# Side-chain changes in a minibinder against a Helicobacter MmcQ/YjbR protein

A phenylalanine on a short helix, with nonpolar and acidic side chains around it, marked the binding site on the target, an MmcQ/YjbR family DNA-binding protein from Helicobacter. All structures and binding outcomes here were computed predictions, and none was measured experimentally.

Target sequence: MKIFKSQNAKNLCIYAKEKYGDELEFLWKKSKNAILRKKKSKKWYAAFCVIDKTQLGLQEEGLVEIVNLKLDPQDVLAFVDNQKCFKAYHMNKKHWISILLEGDTLSLQELCGFLDESYALA

Starting minibinder, 88 residues: SLDMFDAEDLAELRARVQAVIRARDSGEDLSEDEFGRRIREAFRETVKRRLEREASGEVQVSEAQRQENKRKRISYFGNPGALIAALQ

This is the structural model for those sequences.
């Protein structure tokens, strides 16, 4: 069964199901990466990944769950802090941001706010 | 706390947020989602203008303060309710 282990990932998925009626889609058979997309337009508004922390530029090695979310390019530049929010992993860095789902990161309420903004932009 | 903003920033932010609140209170049928989106937009526009003032040199900010301000911006952008409460 493909699921993300972090409580933030689980709660974001519950939030998206309750609010938007969307569920994770695992588009790659041999990958744990998953997305949320709008039902009508099919545009992606969230991409969940497991990556090594060094791929975010962190000094510490180890796997961590992240979510990639859309933001207006001005917001991406304003909000990357290289601690909780990073230039997007594998997505267009002008329009996406990566946010840690584990450790010292945003609260669920804050994550939901970013998810809602991404949904609105998609 | 909104101490990442000076008085000019706060005046702009309050004006923009108040306009959204007035639209809801005047009988516009704003869903909770649209209200939240407009509050985030108001915050984004104020941040954009503040960053322009920093880039032009109108406002000088140390690197340490810039990093702390960025952390605060992330928190309030993700939580429009906390933003409104902080303006009250």
């Amino acid at each position: 069964m493909k699921i993300f282990k972090s409580q933030n990932a689980k709660n974001l998925c519950i939030y998206a199901k309750e609010k938007y009626g969307d569920e994770l889609e695992f588009l790659w058979k041999k990958s744990k990466n998953a997305i949320l997309r709008k039902k009508k337009s099919k545009k992606w508004y969230a991409a969940f990944c497991v990556i090594d922390k060094t791929q975010l530029g962190l000094q510490e090695e180890g796997l961590v769950e992240i979510v990639n979310l859309k933001l207006d390019p001005q917001d991406v530049l304003a909000f990357v802090d290289n601690q909780k929010c990073f230039k997007a992993y594998h997505m267009n860095k002008k329009h996406w941001i990566s946010i840690l789902l584990e450790g010292d990161t945003l609260s669920l309420q804050e994550l939901c706010g970013f998810l809602d903004e991404s949904y609105a932009l998609a | 706390s909104l101490d990442m903003f000076d008085a000019e920033d706060l005046a702009e932010l309050r004006a923009r947020v108040q306009a959204v609140i007035r639209a809801r209170d005047s009988g516009e049928d704003l869903s909770e989602d649209e209200f939240g989106r407009r509050i985030r937009e108001a915050f984004r526009e104020t941040v954009k203008r503040r960053l322009e003032r920093e880039a032009s040199g109108e406002v000088q900010v140390s690197e340490a303060q810039r990093q702390e301000n960025k952390r605060k911006r992330i928190s309030y952008f993700g939580n429009p309710g906390a933003l409104i409460a902080a303006l009250q």

That phenylalanine was target Phe79. The binder surrounded it with Phe43 from its second helix and Lys70, Arg73, Ile74 and Phe77 from its third, while binder Arg40 formed a salt bridge with target Glu117. Each round altered the best design so far, called the reference, and was compared with it. Changes were carried forward only where stated.

## Round 1: F77K + N79L

The pair was computed to be unfavorable. Binder Phe77 had rested against target Leu71, Phe79, Phe114 and Glu117, and binder Asn79 had hydrogen-bonded to target Gln109. The variant could not be placed reliably, perhaps because lysine brought a charge into a largely nonpolar patch, or because leucine could not make the hydrogen bond.

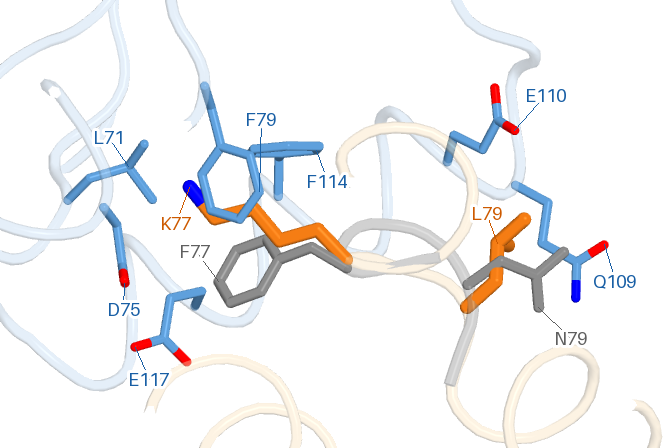
F77K + N79L laid onto the reference pose, with old side chains gray, new ones orange and target residues, including Phe79, Gln109 and Phe114, blue. Each close-up shows one of several predicted models, with close polar atoms joined by dashes; the discussion ignores those that don't recur across predictions.

## Round 2: F77G + G78L

By the model, this variant was less likely to bind, and its position was uncertain. Glycine removed the ring at binder position 77, while leucine added bulk where Gly78 had only grazed target Gln109, Glu110, Gly113 and Phe114. A cavity, crowding or both may have been responsible.

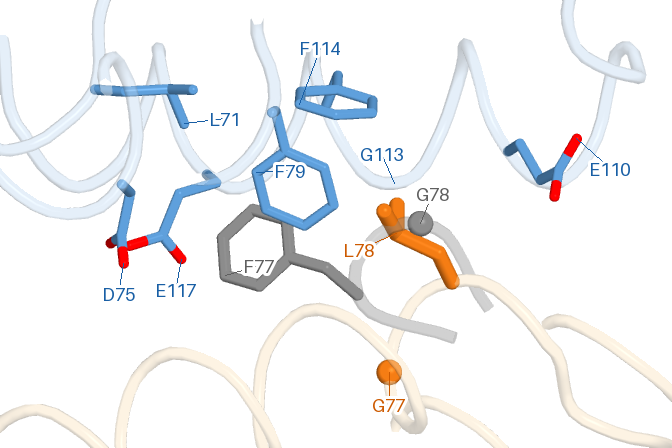
F77G + G78L near target Leu71, Phe79, Gly113 and Phe114.

## Round 3: L51F + S75D

The modelled interface deteriorated, leaving no dependable arrangement. Binder Leu51 had leaned on target Ala78, and binder Ser75 had hydrogen-bonded to target Glu110. Aspartate would be expected to repel that glutamate, although the larger ring at position 51 may also have fitted poorly.

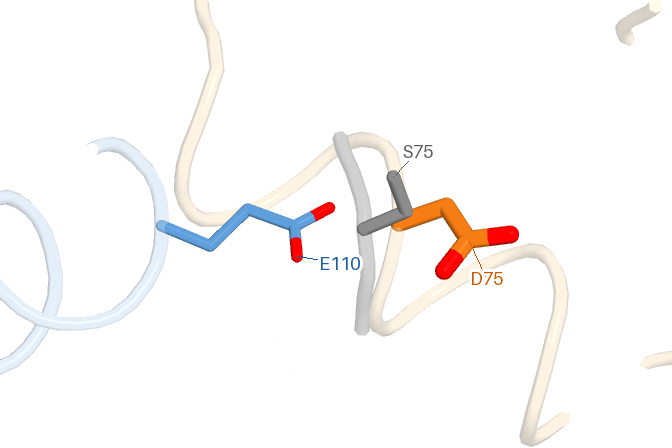
S75D beside target Glu110.

## Round 4: K70R + F77L

These changes made binding less likely in the model. Binder Lys70 had lain along target Phe79, Val80 and Asp81, hydrogen-bonding to the Val80 backbone. No reliable complex emerged. Arginine kept the charge, so losing the broad aromatic face of binder Phe77 was a plausible cause, though it was not isolated.

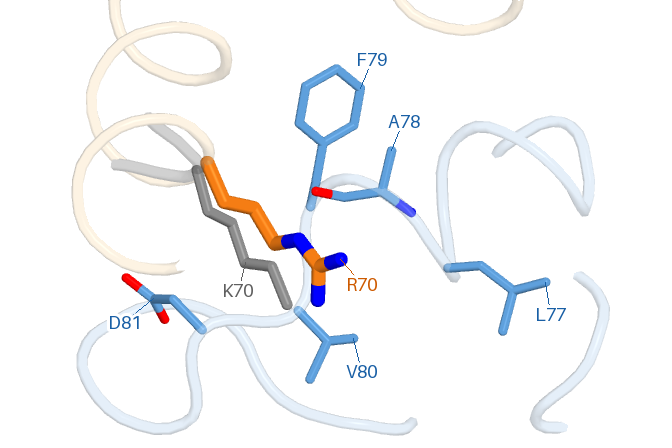
K70R on the reference pose, near target Phe79, Val80 and Asp81.

## Round 5: R37H + F77Y

The modelled interface improved, and both changes entered the reference. Binder Arg37 had only brushed target Glu117 and Ala120, whereas His37 sat against Glu117 and hydrogen-bonded to it. Binder Tyr77 kept the same neighbors as the phenylalanine. Elsewhere, binder Asp33 gained packing against target Lys19 and a hydrogen bond to Tyr20. The compact histidine may have met Glu117 more neatly than arginine had, but neither change was tested alone.

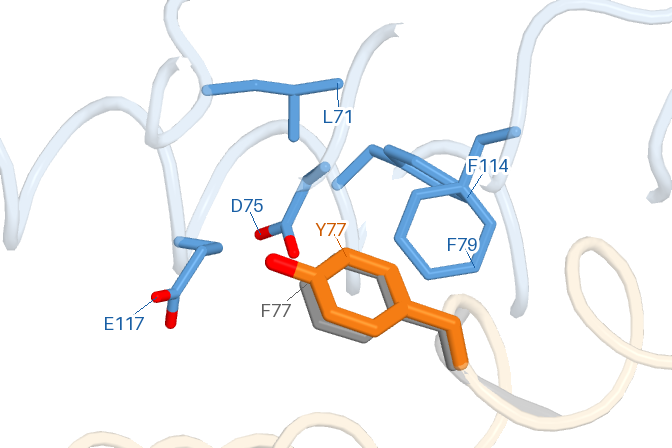
F77Y among target Leu71, Phe79, Phe114 and Glu117.

## Round 6: I74N + S75H

This combination was computed to be strongly unfavorable. Binder Ile74 had nestled among target Phe79, Asp81, Cys85, Leu106 and Phe114, mostly nonpolar surroundings that would offer asparagine's amide few partners. Histidine may also have disrupted the hydrogen bond from binder Ser75 to target Glu110. The model found no convincing placement.

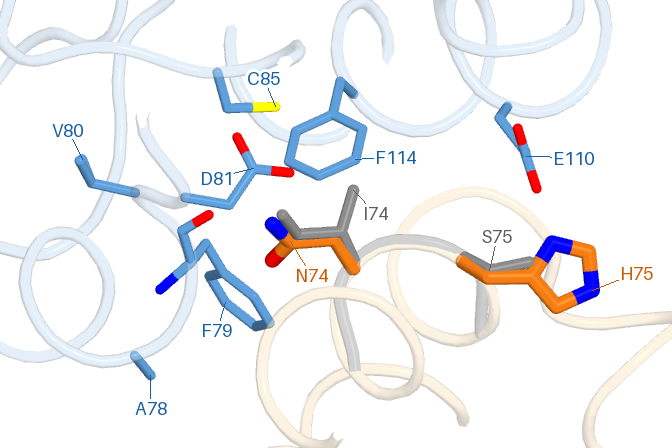
I74N + S75H overlaid on the reference pose, with target Phe79, Cys85, Glu110 and Phe114.

## Round 7: R40Q + Q67M + I74V

The variant was far less likely to bind, by the model, and had no trustworthy pose. Glutamine could not reproduce the salt bridge from binder Arg40 to target Glu117, and valine at position 74 would reach less far toward target Cys85 and Leu106. Binder Gln67 had made no lasting contact, so the other changes seemed likelier causes.

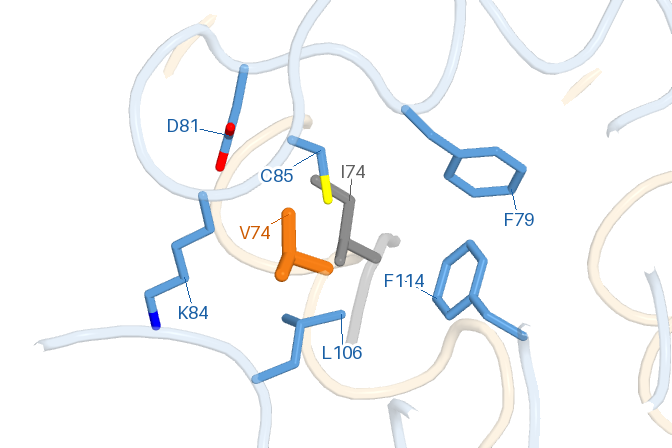
I74V on the reference pose, facing target Phe79, Cys85, Leu106 and Phe114.

## Round 8: D33E + R40H + I74R

The modelled interface deteriorated sharply, and the new contacts could not be established. Arginine at binder position 74 put a long, charged side chain where a nonpolar one had fitted, while histidine probably forfeited the salt bridge from position 40 to target Glu117. Lengthening binder Asp33 could also have disturbed its bonds to target Lys19 and Tyr20.

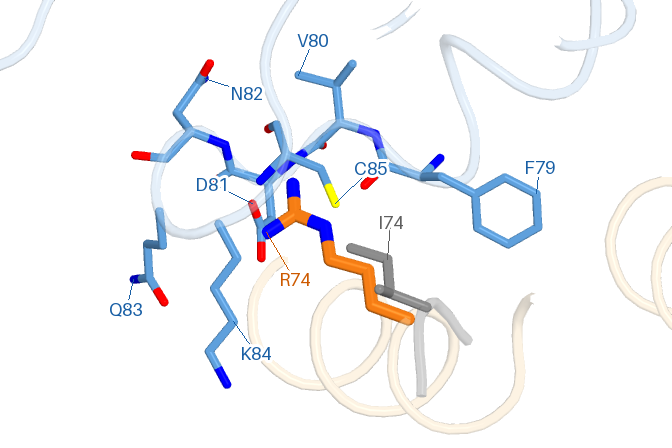
I74R superimposed on the reference pose, near target Phe79, Asp81 and Cys85.

## Round 9: R71K + Y77R

Predicted binding became much less likely, with no credible placement. Binder Arg71 had scarcely reached target Asp81 and Gln83, so lysine looked like a mild substitution. Replacing binder Tyr77 probably mattered more: as in round 1, a flexible cation took the place of a ring facing target Leu71, Phe79 and Phe114.

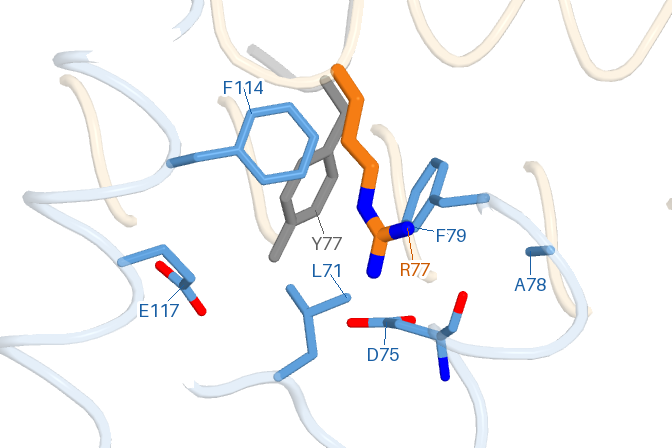
Y77R on the reference pose, among target Leu71, Phe79, Phe114 and Glu117.

## Round 10: R40E + F43Y

The computed effect was highly unfavorable, and the binder's position became uncertain. Reversing the charge of binder Arg40 would turn attraction to target Glu117 into repulsion. Binder Phe43, which lay against target Phe79 at the start, gained a hydroxyl whose effect could not be separated.

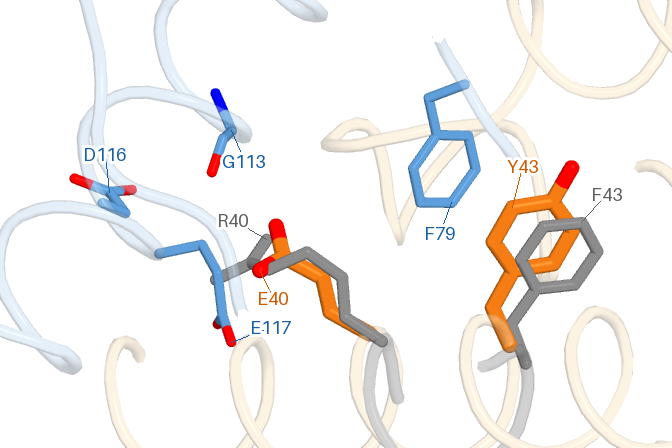
R40E + F43Y laid onto the reference pose, with target Phe79, Asp116 and Glu117.

## Round 11: Y77F + N79D

By the model, this pair was far less likely to bind, and no reliable complex formed. Phenylalanine had already made the same contacts as tyrosine at binder position 77, which cast suspicion on the aspartate. Binder Asn79 had hydrogen-bonded to target Gln109 and touched Glu110, where an added negative charge would probably be repelled.

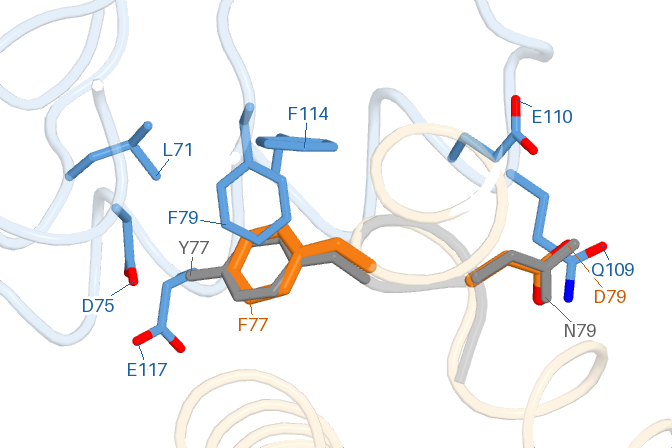
Y77F + N79D on the reference pose, near target Phe79, Gln109, Glu110 and Phe114.

## Round 12: R40E + R73F

The modelled interface deteriorated severely, with no well-defined pose. Glutamate again replaced the binder's salt-bridge partner for target Glu117. Binder Arg73 had covered target Phe79 and hydrogen-bonded to the Ala78 backbone, a bond that a phenyl ring cannot supply. Both changes also removed positive charge opposite an acidic surface.

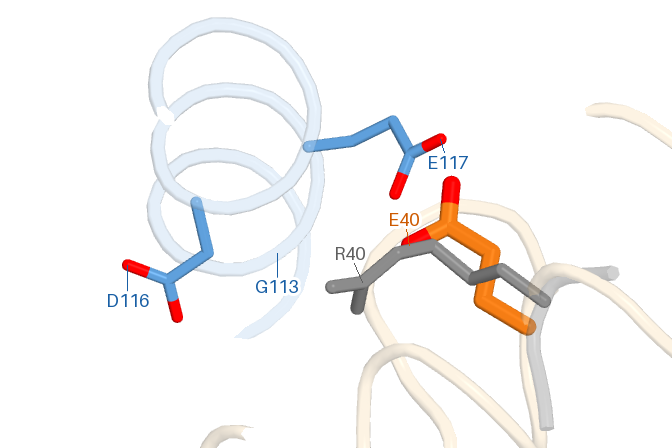
R40E overlaid on the reference pose, beside target Gly113, Asp116 and Glu117.

## Round 13: I74M + N79D

Together these were computed to be very unfavorable, and the binder could not be docked with confidence. Methionine kept binder position 74 nonpolar opposite target Phe79, Cys85 and Leu106, though with a different shape. The aspartate, shared with round 11, again suggested repulsion from target Glu110.

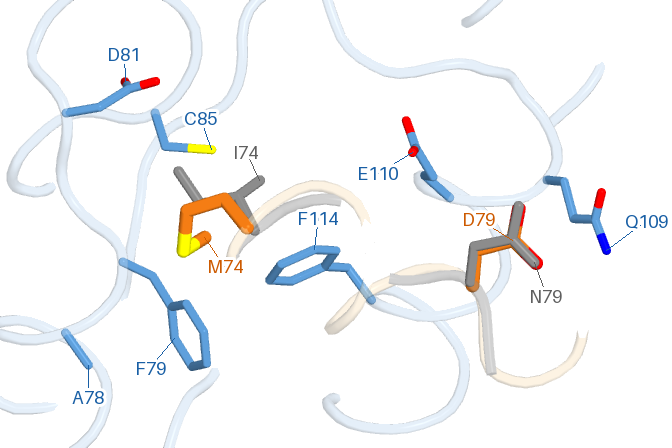
I74M + N79D on the reference pose, with target Phe79, Cys85, Gln109 and Glu110.

## Round 14: I74M + S75A + Y77F

The modelled interface improved greatly, and this variant became the reference. Binder Met74 kept isoleucine's contacts with target Phe79, Asp81, Cys85 and Leu106, but not Phe114. Binder Ala75 gave up serine's hydrogen bond and only skimmed target Glu110. Binder Phe77 retained the tyrosine's neighbors and added target Asp75.

Elsewhere, binder Arg44 gained packing against target Asp72 and Gln74. Binder Asp33 lost its packing on target Lys19 and its bond to Tyr20, and binder Arg73 came away from target Phe79. Flexible methionine and helix-favoring alanine may have let the binder settle differently, but no single change could be credited. The result also strengthened the case against N79D in rounds 11 and 13.

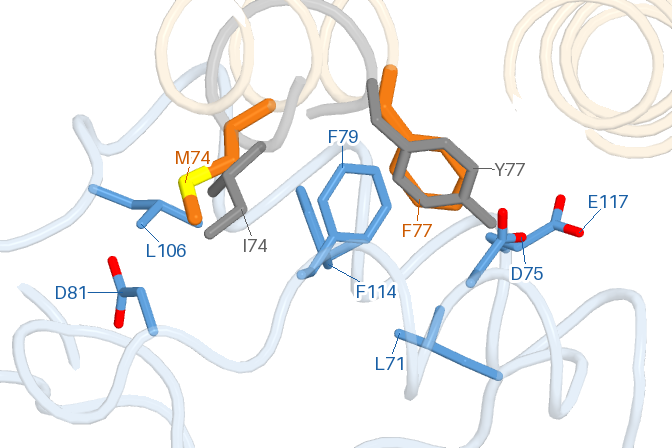
I74M + Y77F against target Leu71, Phe79, Leu106 and Phe114.

## Round 15: Q18E + G36E + T46V

This design was much less likely to bind, by the model. None of these binder positions had touched the target steadily, and only Glu36 now came near it, beside the like-charged target Asp116. That repulsion may have outweighed new contacts from binder Lys70 to target Val80 and from binder Arg73 to target Ala78 and Phe79.

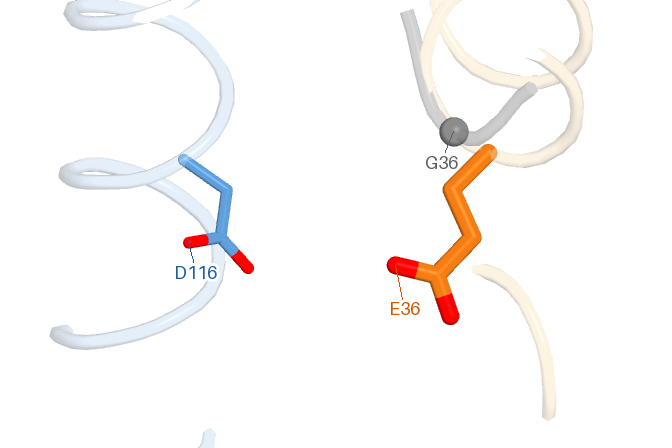
G36E beside target Asp116.

## Round 16: D33H + R44I + F77Y

The set was computed to be markedly unfavorable and yielded no dependable pose. Binder Arg44 had formed salt bridges with target Asp72, Asp75 and Glu117, which isoleucine could not replace. That loss seemed the likeliest cause, since binder Asp33 had been only lightly engaged and Tyr77 had been accommodated before.

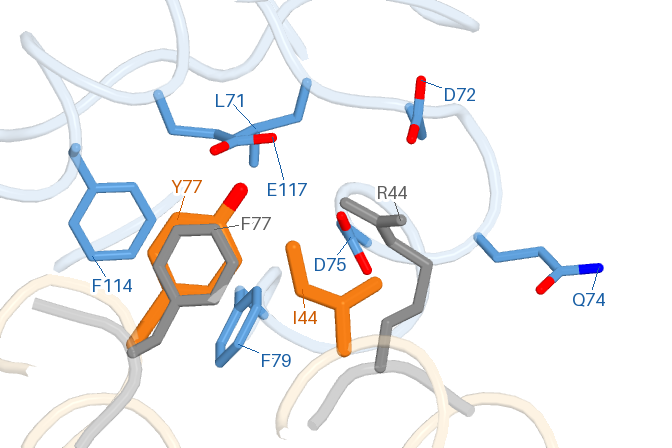
R44I + F77Y near target Asp72, Asp75, Phe79 and Glu117.

## Round 17: G36E + Q60E

The modelled interface deteriorated substantially. Binder position 60 made no steady contact before or after, while Glu36 again brought its charge toward target Asp116. Binder Arg73 regained contacts with target Ala78 and Phe79, but binder Arg44 lost its packing against target Asp72 and Gln74, suggesting that the second helix had shifted.

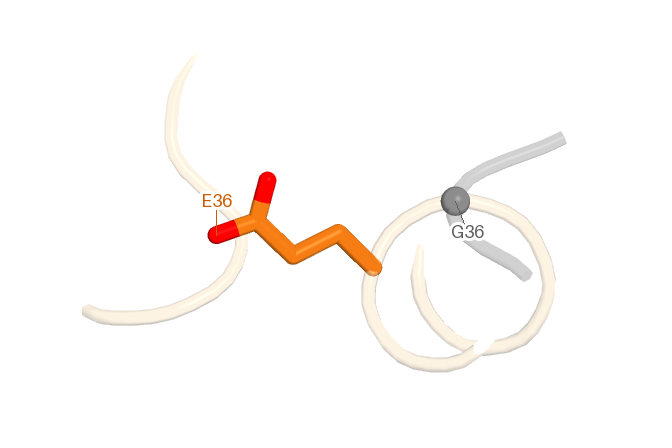
G36E, with no target residue near enough to be drawn.

## Round 18: G36E + T46V + E52Q

The model made binding far less likely and could not position the variant reliably. None of the replaced binder residues had held a steady target contact, so lost contacts did not explain the result. G36E was common to this round and rounds 15 and 17, which pointed to its charge or bulk, although it was never tested alone.

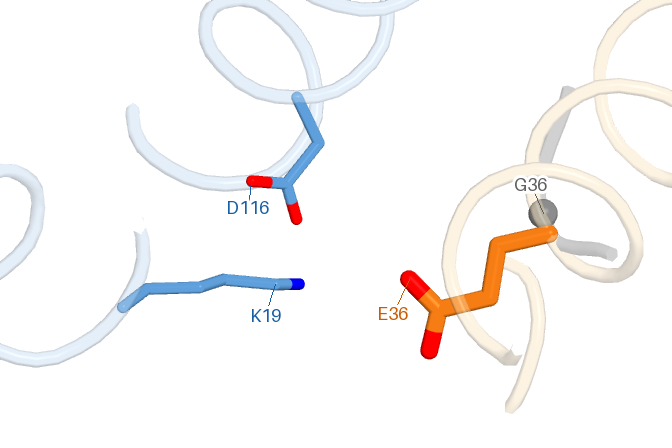
G36E laid onto the reference pose, with target Lys19 and Asp116.

## The design carrying R37H + I74M + S75A

The best design came from round 14. It had a confidently predicted interface and was, by the model, far more likely to bind than the start. Position 77 had returned to its original phenylalanine.

Final sequence: SLDMFDAEDLAELRARVQAVIRARDSGEDLSEDEFGHRIREAFRETVKRRLEREASGEVQVSEAQRQENKRKRMAYFGNPGALIAALQ

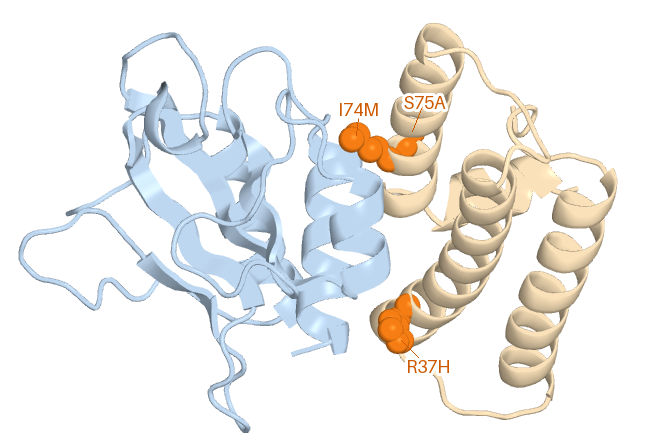
The whole final complex, with the target pale blue, the binder pale orange and the R37H + I74M + S75A side chains as orange spheres.

## What this target wants from a binder

The predictions favored a nonpolar center around target Phe79. Binder position 77 suited phenylalanine or tyrosine, and position 74 suited isoleucine or, in the best design, methionine. Variants with smaller or charged residues at either position, or asparagine at 74, fared worse, always alongside other changes.

Around that center, the predictions favored cations and hydrogen-bonding groups facing the target's acids: binder His37 and Arg40 at target Glu117, and binder Arg44 among target Asp72, Asp75 and Glu117. At the edges, binder Lys70 bonded to the backbone of target Val80, binder Asn79 rested on target Gln109, and binder Glu32 paired with target Lys19. Alanine sufficed at binder position 75.

The modelled results argued against replacing binder Arg40 or Arg44, and against acidic side chains at binder positions 36, 40, 75 and 79, which faced target Glu110, Asp116 or Glu117.